The surface this nanobody covers on its target, a bacterial HicA family toxin from a type II toxin-antitoxin system, is made largely of loops, with exposed backbone, a small hydrophobic patch and neighboring arginines. Every structure and binding outcome here comes from computational prediction, not measurement.

Target sequence: MNGRQFIARVRKWARSRNLEVRFVASEGAGSHGTLYAGGRRTTVKDRKKDIGKGLLAKMLTDLGIDREDF

Starting nanobody: EVQLVESGGGLVQPGGSLRLSCAASRFKIFYYNLYWVRQAPGKGLEWVSEIDAQDGSTKYPDSVKGRFTISRDNAKNTLYLQMNSLRPEDTAVYYCAADQTPLPSPSSFGSAAYRGQGTLVTVSS

Backbone model:
């Protein structure tokens, strides 16, 4: 999945958990930014590019998302 | 229903110690920035401590730095404040709070997603 699809998937995950999701684009950088789920956060390097398997696992851990619930 | 409950307040002599607890229910503190604030008699609210949801980093005002320690136990869903070398000016009602976004000032306590009812700490001879 690409970064844009990841953000959308996190928003879906968060709805049933009463957690707010925000994306804050980094200054001067194209698709780069920070995704927040509640008080937790992860970096999204490029919303247009596919996320590698290892990076996806790290991003889910950062946000406290169980892969089985994603 | 009450979702944050403070305990551990009481009367203590100057130089003494207390440990406050803040038990959370119906939400997981893991996803929240966590705070202690206090209100001395006739005074406004003051930050006492905060802990970041993600990395667990902590902040303290100079008035308590080196004497107070915030901590959390995500497994017990509980926030703590260890208070050492207590002084009469530490006398206040102590509140815990939780919010998904950073609270910019002590006056934001009233808009935090979750707030406790307070526990009284009296430091007196």
């Amino acid at each position: 999945m690409n970064g844009r699809q990841f953000i959308a998937r996190v928003r879906k995950w968060a709805r049933s958990r009463n957690l707010e999701v925000r994306f804050v684009a980094s200054e001067g950088a194209g698709s780069h930014g920070t995704l927040y789920a509640g008080g937790r956060r992860t970096t999204v390097k490029d919303r247009k590019k596919d996320i590698g398997k290892g990076l996806l696992a790290k991003m889910l851990t950062d946000l406290g998302i169980d892969r089985e619930d994603f | 229903e009450v979702q944050l409950v403070e305990s551990g307040g009481g009367l203590v002599q100057p130089g003494g110690s207390l440990r406050l607890s803040c038990a959370a229910s119906r939400f997981k503190i893991f996803y929240y920035n966590l705070y202690w604030v206090r209100q001395a008699p006739g005074k406004g609210l003051e930050w006492v401590s905060e802990i970041d949801a993600q990395d667990g980093s902590t902040k303290y005002p100079d008035s308590v730095k080196g004497r107070f320690t915030i901590s959390r136990d995500n497994a017990k869903n509980t926030l703590y404040l260890q208070m050492n070398s207590l002084r009469p000016e530490d006398t206040a009602v102590y509140y815990c709070a939780a919010d998904q976004t950073p609270l910019p000032s002590p006056s934001s306590f009233g808009s935090a997603a979750y707030r406790g009812q307070g526990t009284l700490v009296t430091v007196s001879s």

Numbering is sequential along each chain, not by an antibody scheme. Initially, Tyr31 in the binder's CDR1 loop lies against target Trp13 and Leu19, CDR2 meets target Arg40 and Arg41, and Gln100 in CDR3 reaches the target's Asn18 to Glu20 loop. Each design is compared with the parent, the best so far.

Let's talk about p.Tyr31Trp + p.Tyr32Phe in CDR1. Predicted binding hardly changes, so the parent stays. Trp31 still covers target Trp13 and Leu19 and pairs with the Gly39 backbone, while a hydrogen bond shifts from the backbone of Gly64 to Leu63. Phe32 keeps touching target Leu19. Other aromatic rings seem acceptable here.

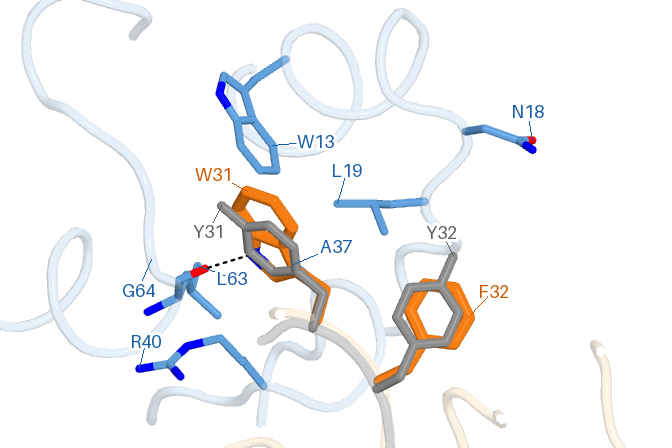
The p.Tyr31Trp + p.Tyr32Phe replacements, old side chains gray and new orange, with target residues including Trp13, Leu19 and Arg40 in blue. Each close-up shows one of several predicted models, with close polar atoms joined by dashes; some don't hold up in repeat predictions, and the text doesn't count them.

With p.Phe30Ile in CDR1, the binder is predicted to bind more tightly, and this becomes the parent. Phe30 rested against target Arg40 and Gly64, whereas Ile30 hydrogen-bonds to Arg40 through its backbone. The smaller, branched side chain may let the main chain approach the arginine.

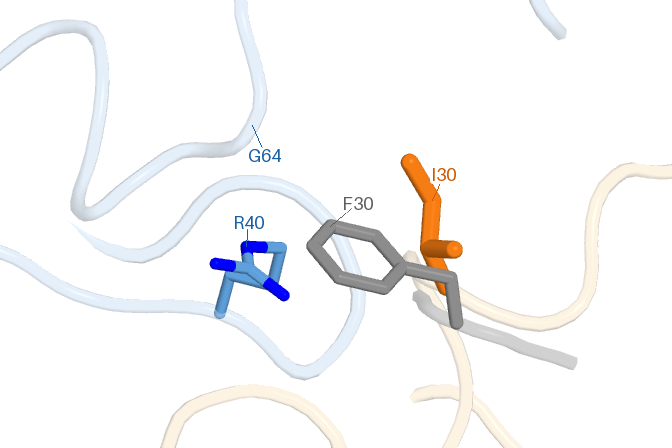
The p.Phe30Ile replacement beside target Arg40 and Gly64.

For the binder carrying p.Gln100Lys + p.Gly110Phe in CDR3, predicted association is strongly disfavored relative to the parent. No reliable pose emerges. Gln100 bonded to the backbone of target Asn18 and Glu20, while Gly110 had no lasting contact, so I suspect the lysine, although this pair cannot establish that.

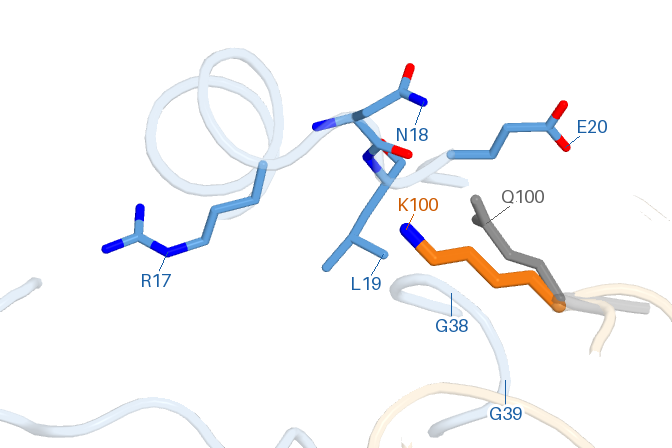
The p.Gln100Lys replacement laid onto the parent's pose, near target Asn18, Leu19 and Glu20.

Let's take p.Tyr31Asp + p.Gln54Arg. It badly hurts predicted binding, and the binder cannot be placed with confidence. Asp31 offers a charge where a ring covered target Trp13 and Leu19, and Arg54 in CDR2 would bring positive charge toward target Arg40 and Arg41. Either could be responsible.

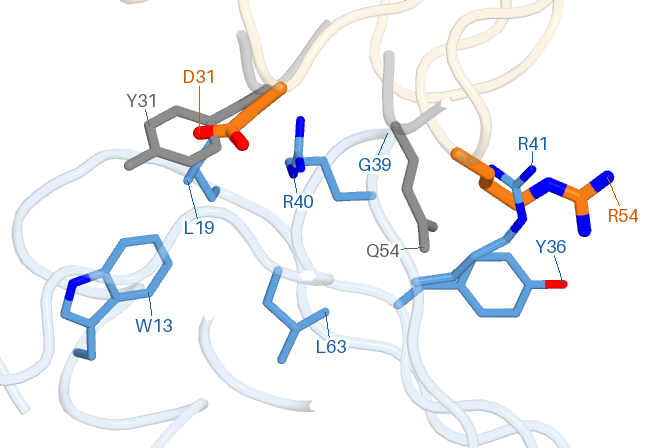
The p.Tyr31Asp + p.Gln54Arg replacements laid onto the parent's pose, near target Trp13, Leu19, Arg40 and Arg41.

With p.Tyr32Phe + p.Asp55Gly, the modelled binder holds less tightly. Phe32 retains the contact with target Leu19, but Gly55 in CDR2 gives up a salt bridge to target Arg41. That loss is the likelier cause, and gains elsewhere, including a bond from binder Gln54 to the target's Asp62 backbone, apparently do not compensate.

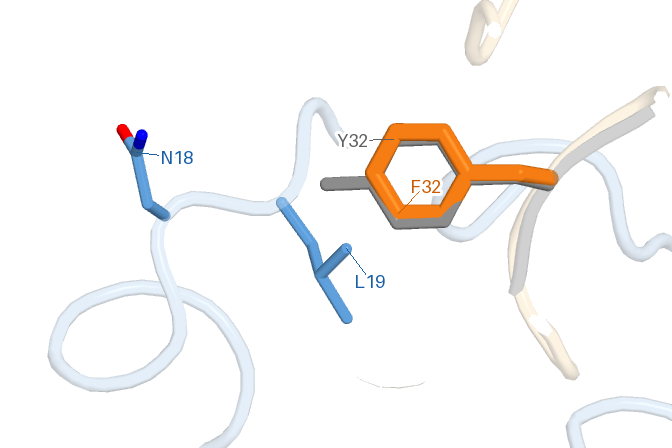
The p.Tyr32Phe replacement beside target Asn18 and Leu19.

For the binder carrying p.Gln100Lys alone, computed association is strongly disfavored. There is again no trustworthy pose, so the lysine is enough to upset this parent. Presumably, in this loop, it cannot reproduce glutamine's bonds to the target backbone or its fit against target Leu19 and Gly38.

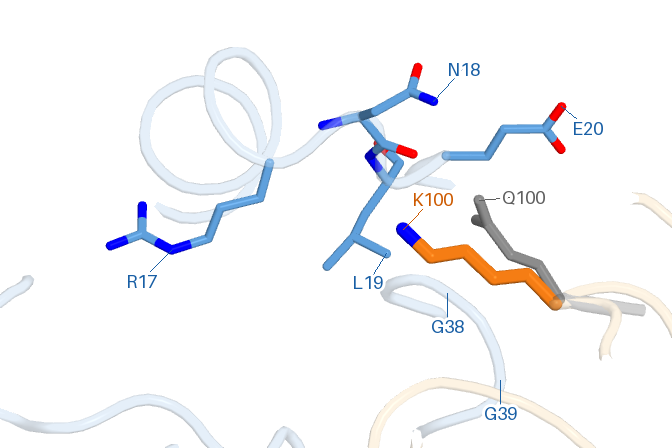
The lone p.Gln100Lys replacement laid onto the parent's pose, near target Asn18, Glu20 and Gly38.

Let's turn to p.Asp52Pro + p.Gln100Ser. Predicted binding is about the same, and the parent stays. Pro52 in CDR2 loses a salt bridge to target Arg41, and the short Ser100 keeps only the contact with target Gly38. Meanwhile, binder Gln54 gains hydrogen bonds to target Arg41 and Asp62, and binder Arg72 no longer sits near the like-charged target Arg40. Gains and losses may cancel.

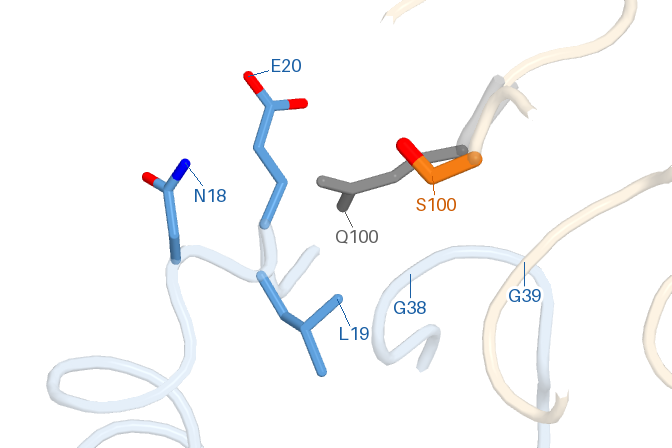
The p.Gln100Ser replacement near target Asn18, Glu20 and Gly38.

With p.Asn33Asp in CDR1, the binder is expected to bind far less tightly. Asn33 only grazes target Gly39, yet the variant has no dependable pose. The contacts do not explain this, though a charge near the target backbone could be costly to desolvate.

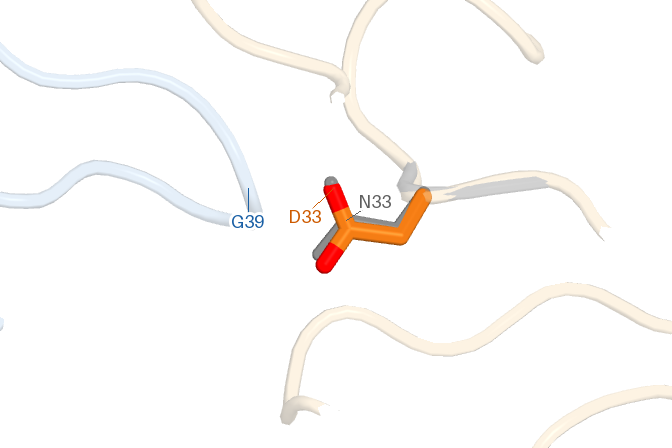
The p.Asn33Asp replacement laid onto the parent's pose, beside target Gly39.

For the binder carrying p.Gln54Asp, predicted association falls far below the parent's. No convincing complex forms. An acid looks attractive beside target Arg40 and Arg41, but Gln54 lies along them and hydrogen-bonds to the Arg41 backbone. Aspartate is shorter and cannot donate a hydrogen bond, which may outweigh its charge.

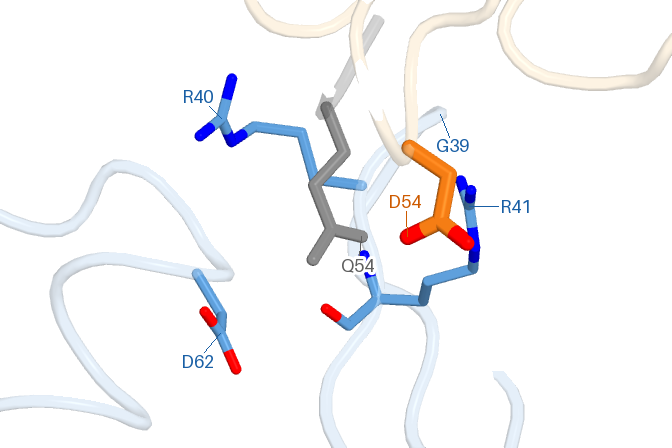
The p.Gln54Asp replacement laid onto the parent's pose, near target Arg40, Arg41 and Asp62.

Let's consider p.Ile30Phe + p.Gln100Tyr. It hurts predicted binding. Phe30 returns to lean on target Arg40 and Gly64, losing the backbone hydrogen bond. Tyr100 keeps the bond to target Asn18 but merely rests against Glu20. Undoing the earlier gain could explain the decline, so the tyrosine's share is unclear.

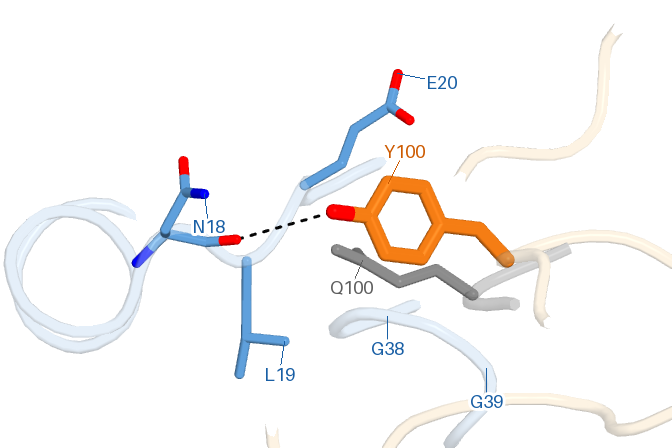
The p.Gln100Tyr replacement near target Asn18, Glu20 and Gly38.

With p.Asp99Gly + p.Gln100Lys, the modelled binder holds more tightly and becomes the parent. Asp99 had no stable contact, Gly99 brushes target Leu19, and Lys100 now lies against target Glu20, pairing backbone to backbone. Elsewhere, binder Lys28 gains a salt bridge to target Asp66, and binder Tyr32 and Gln54 gain hydrogen bonds to the target's Arg17 backbone and Arg41, respectively, although binder Tyr31 leaves target Arg40. Since lysine alone fared so poorly, Gly99 evidently changes its setting, perhaps by freeing the loop or removing a competing charge.

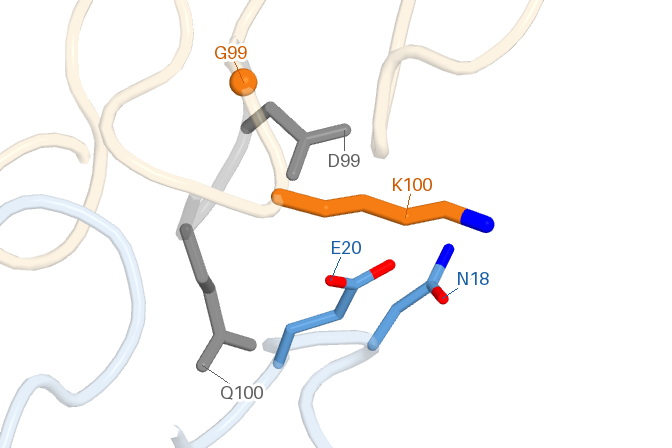
The p.Asp99Gly + p.Gln100Lys replacements near target Asn18 and Glu20, with the old binder laid onto the new pose.

For the binder carrying p.Thr101Ser + p.Gly110Phe in CDR3, computed association is favored over the parent, and both replacements carry forward. Thr101 pressed against target Glu20, while Ser101 only skims Glu20 and Gly38. Position 110 makes no persistent contact before or after. The contacts explain neither the gain nor which replacement supplies it.

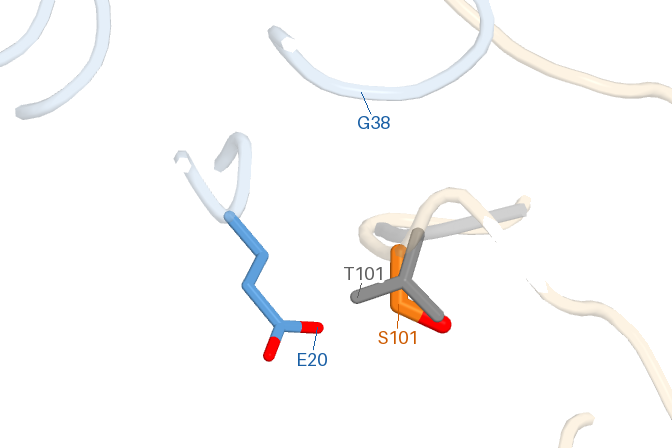
The p.Thr101Ser replacement beside target Glu20 and Gly38.

Let's look at p.Gln54Glu. It severely hurts predicted binding, leaving no reliable pose. In this parent, Gln54 hydrogen-bonds to target Arg41 and to the backbone of Arg41 and Asp62. Glutamate has nearly the same shape but lacks the amide's donor group, suggesting that the neutral amide matters beyond its length.

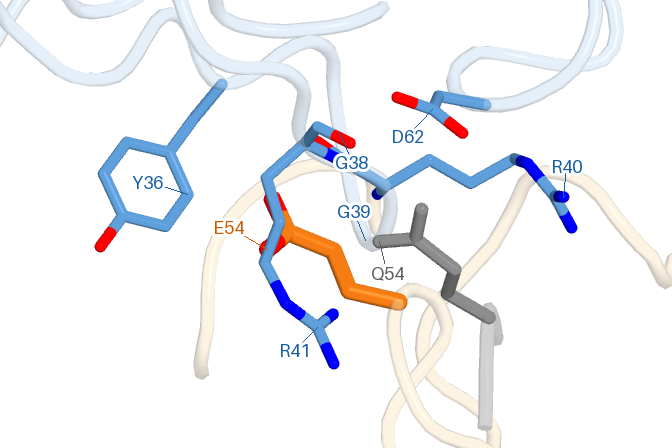
The p.Gln54Glu replacement laid onto the parent's pose, near target Arg40, Arg41 and Asp62.

With p.Ile30Gly + p.Phe110Pro, the binder is predicted to bind much less tightly. Gly30 loses the backbone bond to target Arg40, and its neighbor Tyr31 loses its bond to target Gly64. Position 110 still has no steady partner. Glycine may loosen CDR1 and proline may reshape CDR3, but their effects cannot be separated.

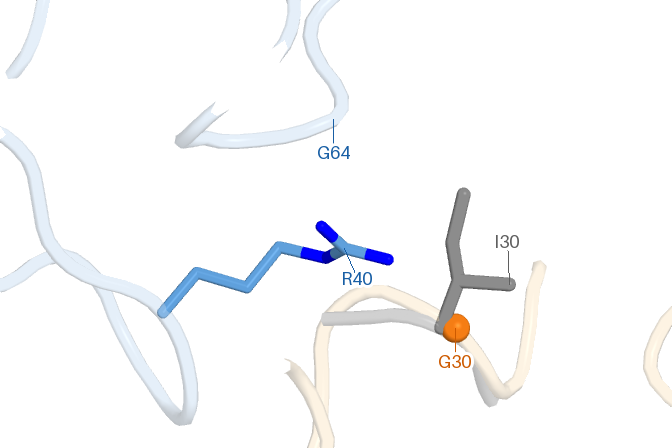
The p.Ile30Gly replacement beside target Arg40 and Gly64.

For the binder carrying p.Asp55Glu, modelled association is disfavored. Both acids form a salt bridge with target Arg41, so the contacts give no clear reason. The longer side chain may simply cost more to hold in place.

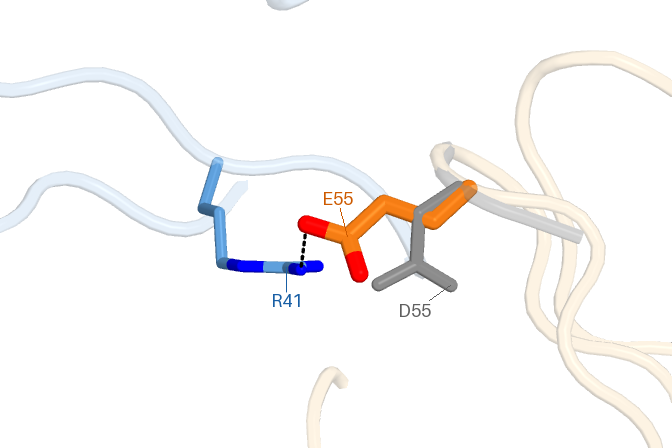
The p.Asp55Glu replacement beside target Arg41.

Let's talk about p.Ile30Tyr + p.Ala113Pro. It greatly hurts predicted binding. Tyr30 lies on target Arg40 and Gly64, bonding to Arg40 through its side chain instead of its backbone. In CDR3, Pro113 loses alanine's packing and backbone bond with target Asn18, plausibly because proline is rigid and lacks an amide hydrogen. Binder Lys100 trades its backbone pairing with target Glu20 for a salt bridge and nears the like-charged target Arg22, while the links to target Asp66 and Arg17 disappear. Either replacement could drive this rearrangement.

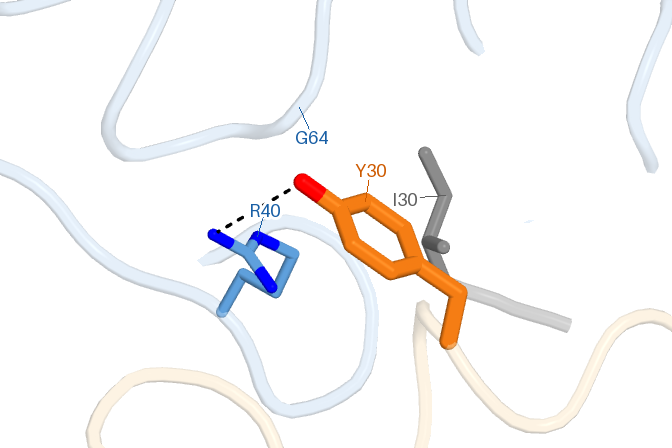
The p.Ile30Tyr replacement beside target Arg40 and Gly64.

With p.Lys28Asn + p.Ile30Gln in CDR1, the binder is expected to bind less tightly. Neutral Asn28 cannot keep the salt bridge to target Asp66, and Gln30 only brushes target Arg40 and Gly64, without the backbone bond. Both losses may contribute.

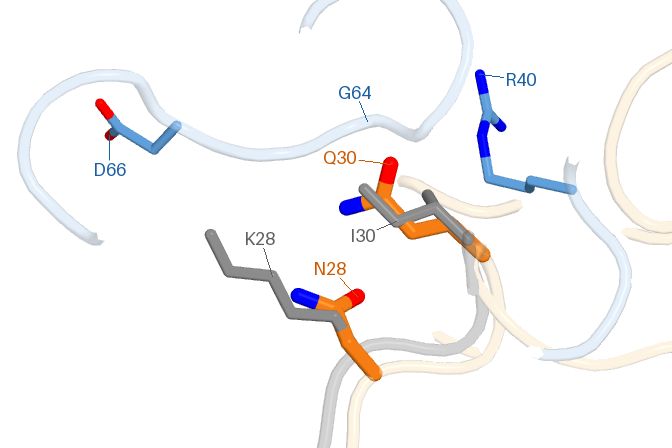
The p.Lys28Asn + p.Ile30Gln replacements near target Arg40, Gly64 and Asp66.

The best design overall carries p.Phe30Ile + p.Asp99Gly + p.Gln100Lys + p.Thr101Ser + p.Gly110Phe. Its predicted binding is far better than the starting nanobody's, with moderate confidence in the modelled interface.

Final nanobody: EVQLVESGGGLVQPGGSLRLSCAASRFKIIYYNLYWVRQAPGKGLEWVSEIDAQDGSTKYPDSVKGRFTISRDNAKNTLYLQMNSLRPEDTAVYYCAAGKSPLPSPSSFFSAAYRGQGTLVTVSS

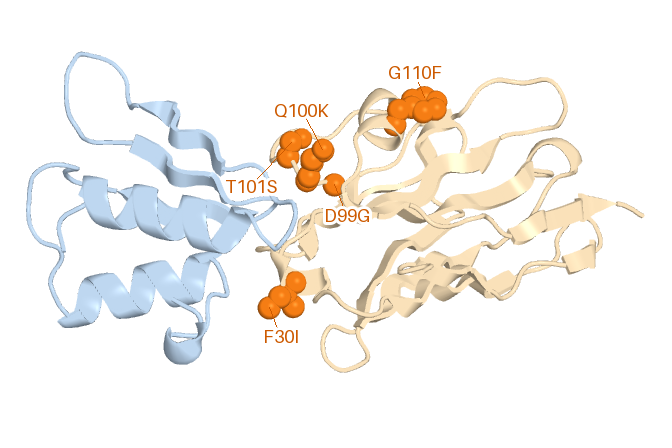
The whole final complex, target pale blue and binder pale orange, with side chains that differ from the start as orange spheres.

The predictions favor a binder that satisfies this target's exposed backbone. In CDR1, that means isoleucine at 30, its main chain bonded to target Arg40, and aromatic rings at 31 and 32 over the target's Trp13 and Leu19 patch, with Lys28 reaching target Asp66. In CDR2, they favor a neutral amide at 54 and a short acid at 55 against target Arg41, while the acid at 52 seems more negotiable. In CDR3, they favor Lys100 against target Glu20 when Gly99 accompanies it, Ser101 and Phe110 as a pair, and a loop that rests Pro102 on target Tyr36 and Ala113 on target Asn18.

They argue against aspartate at binder position 33, either acid at 54, a longer acid at 55, phenylalanine at 30, and Lys100 beside Asp99. Less certainly, because these came in pairs, they disfavor glycine, glutamine or tyrosine at 30, aspartate at 31, arginine at 54, and proline at 110 or 113. Even beside the target's arginines, they favor keeping hydrogen bonds to its backbone over adding an opposite charge.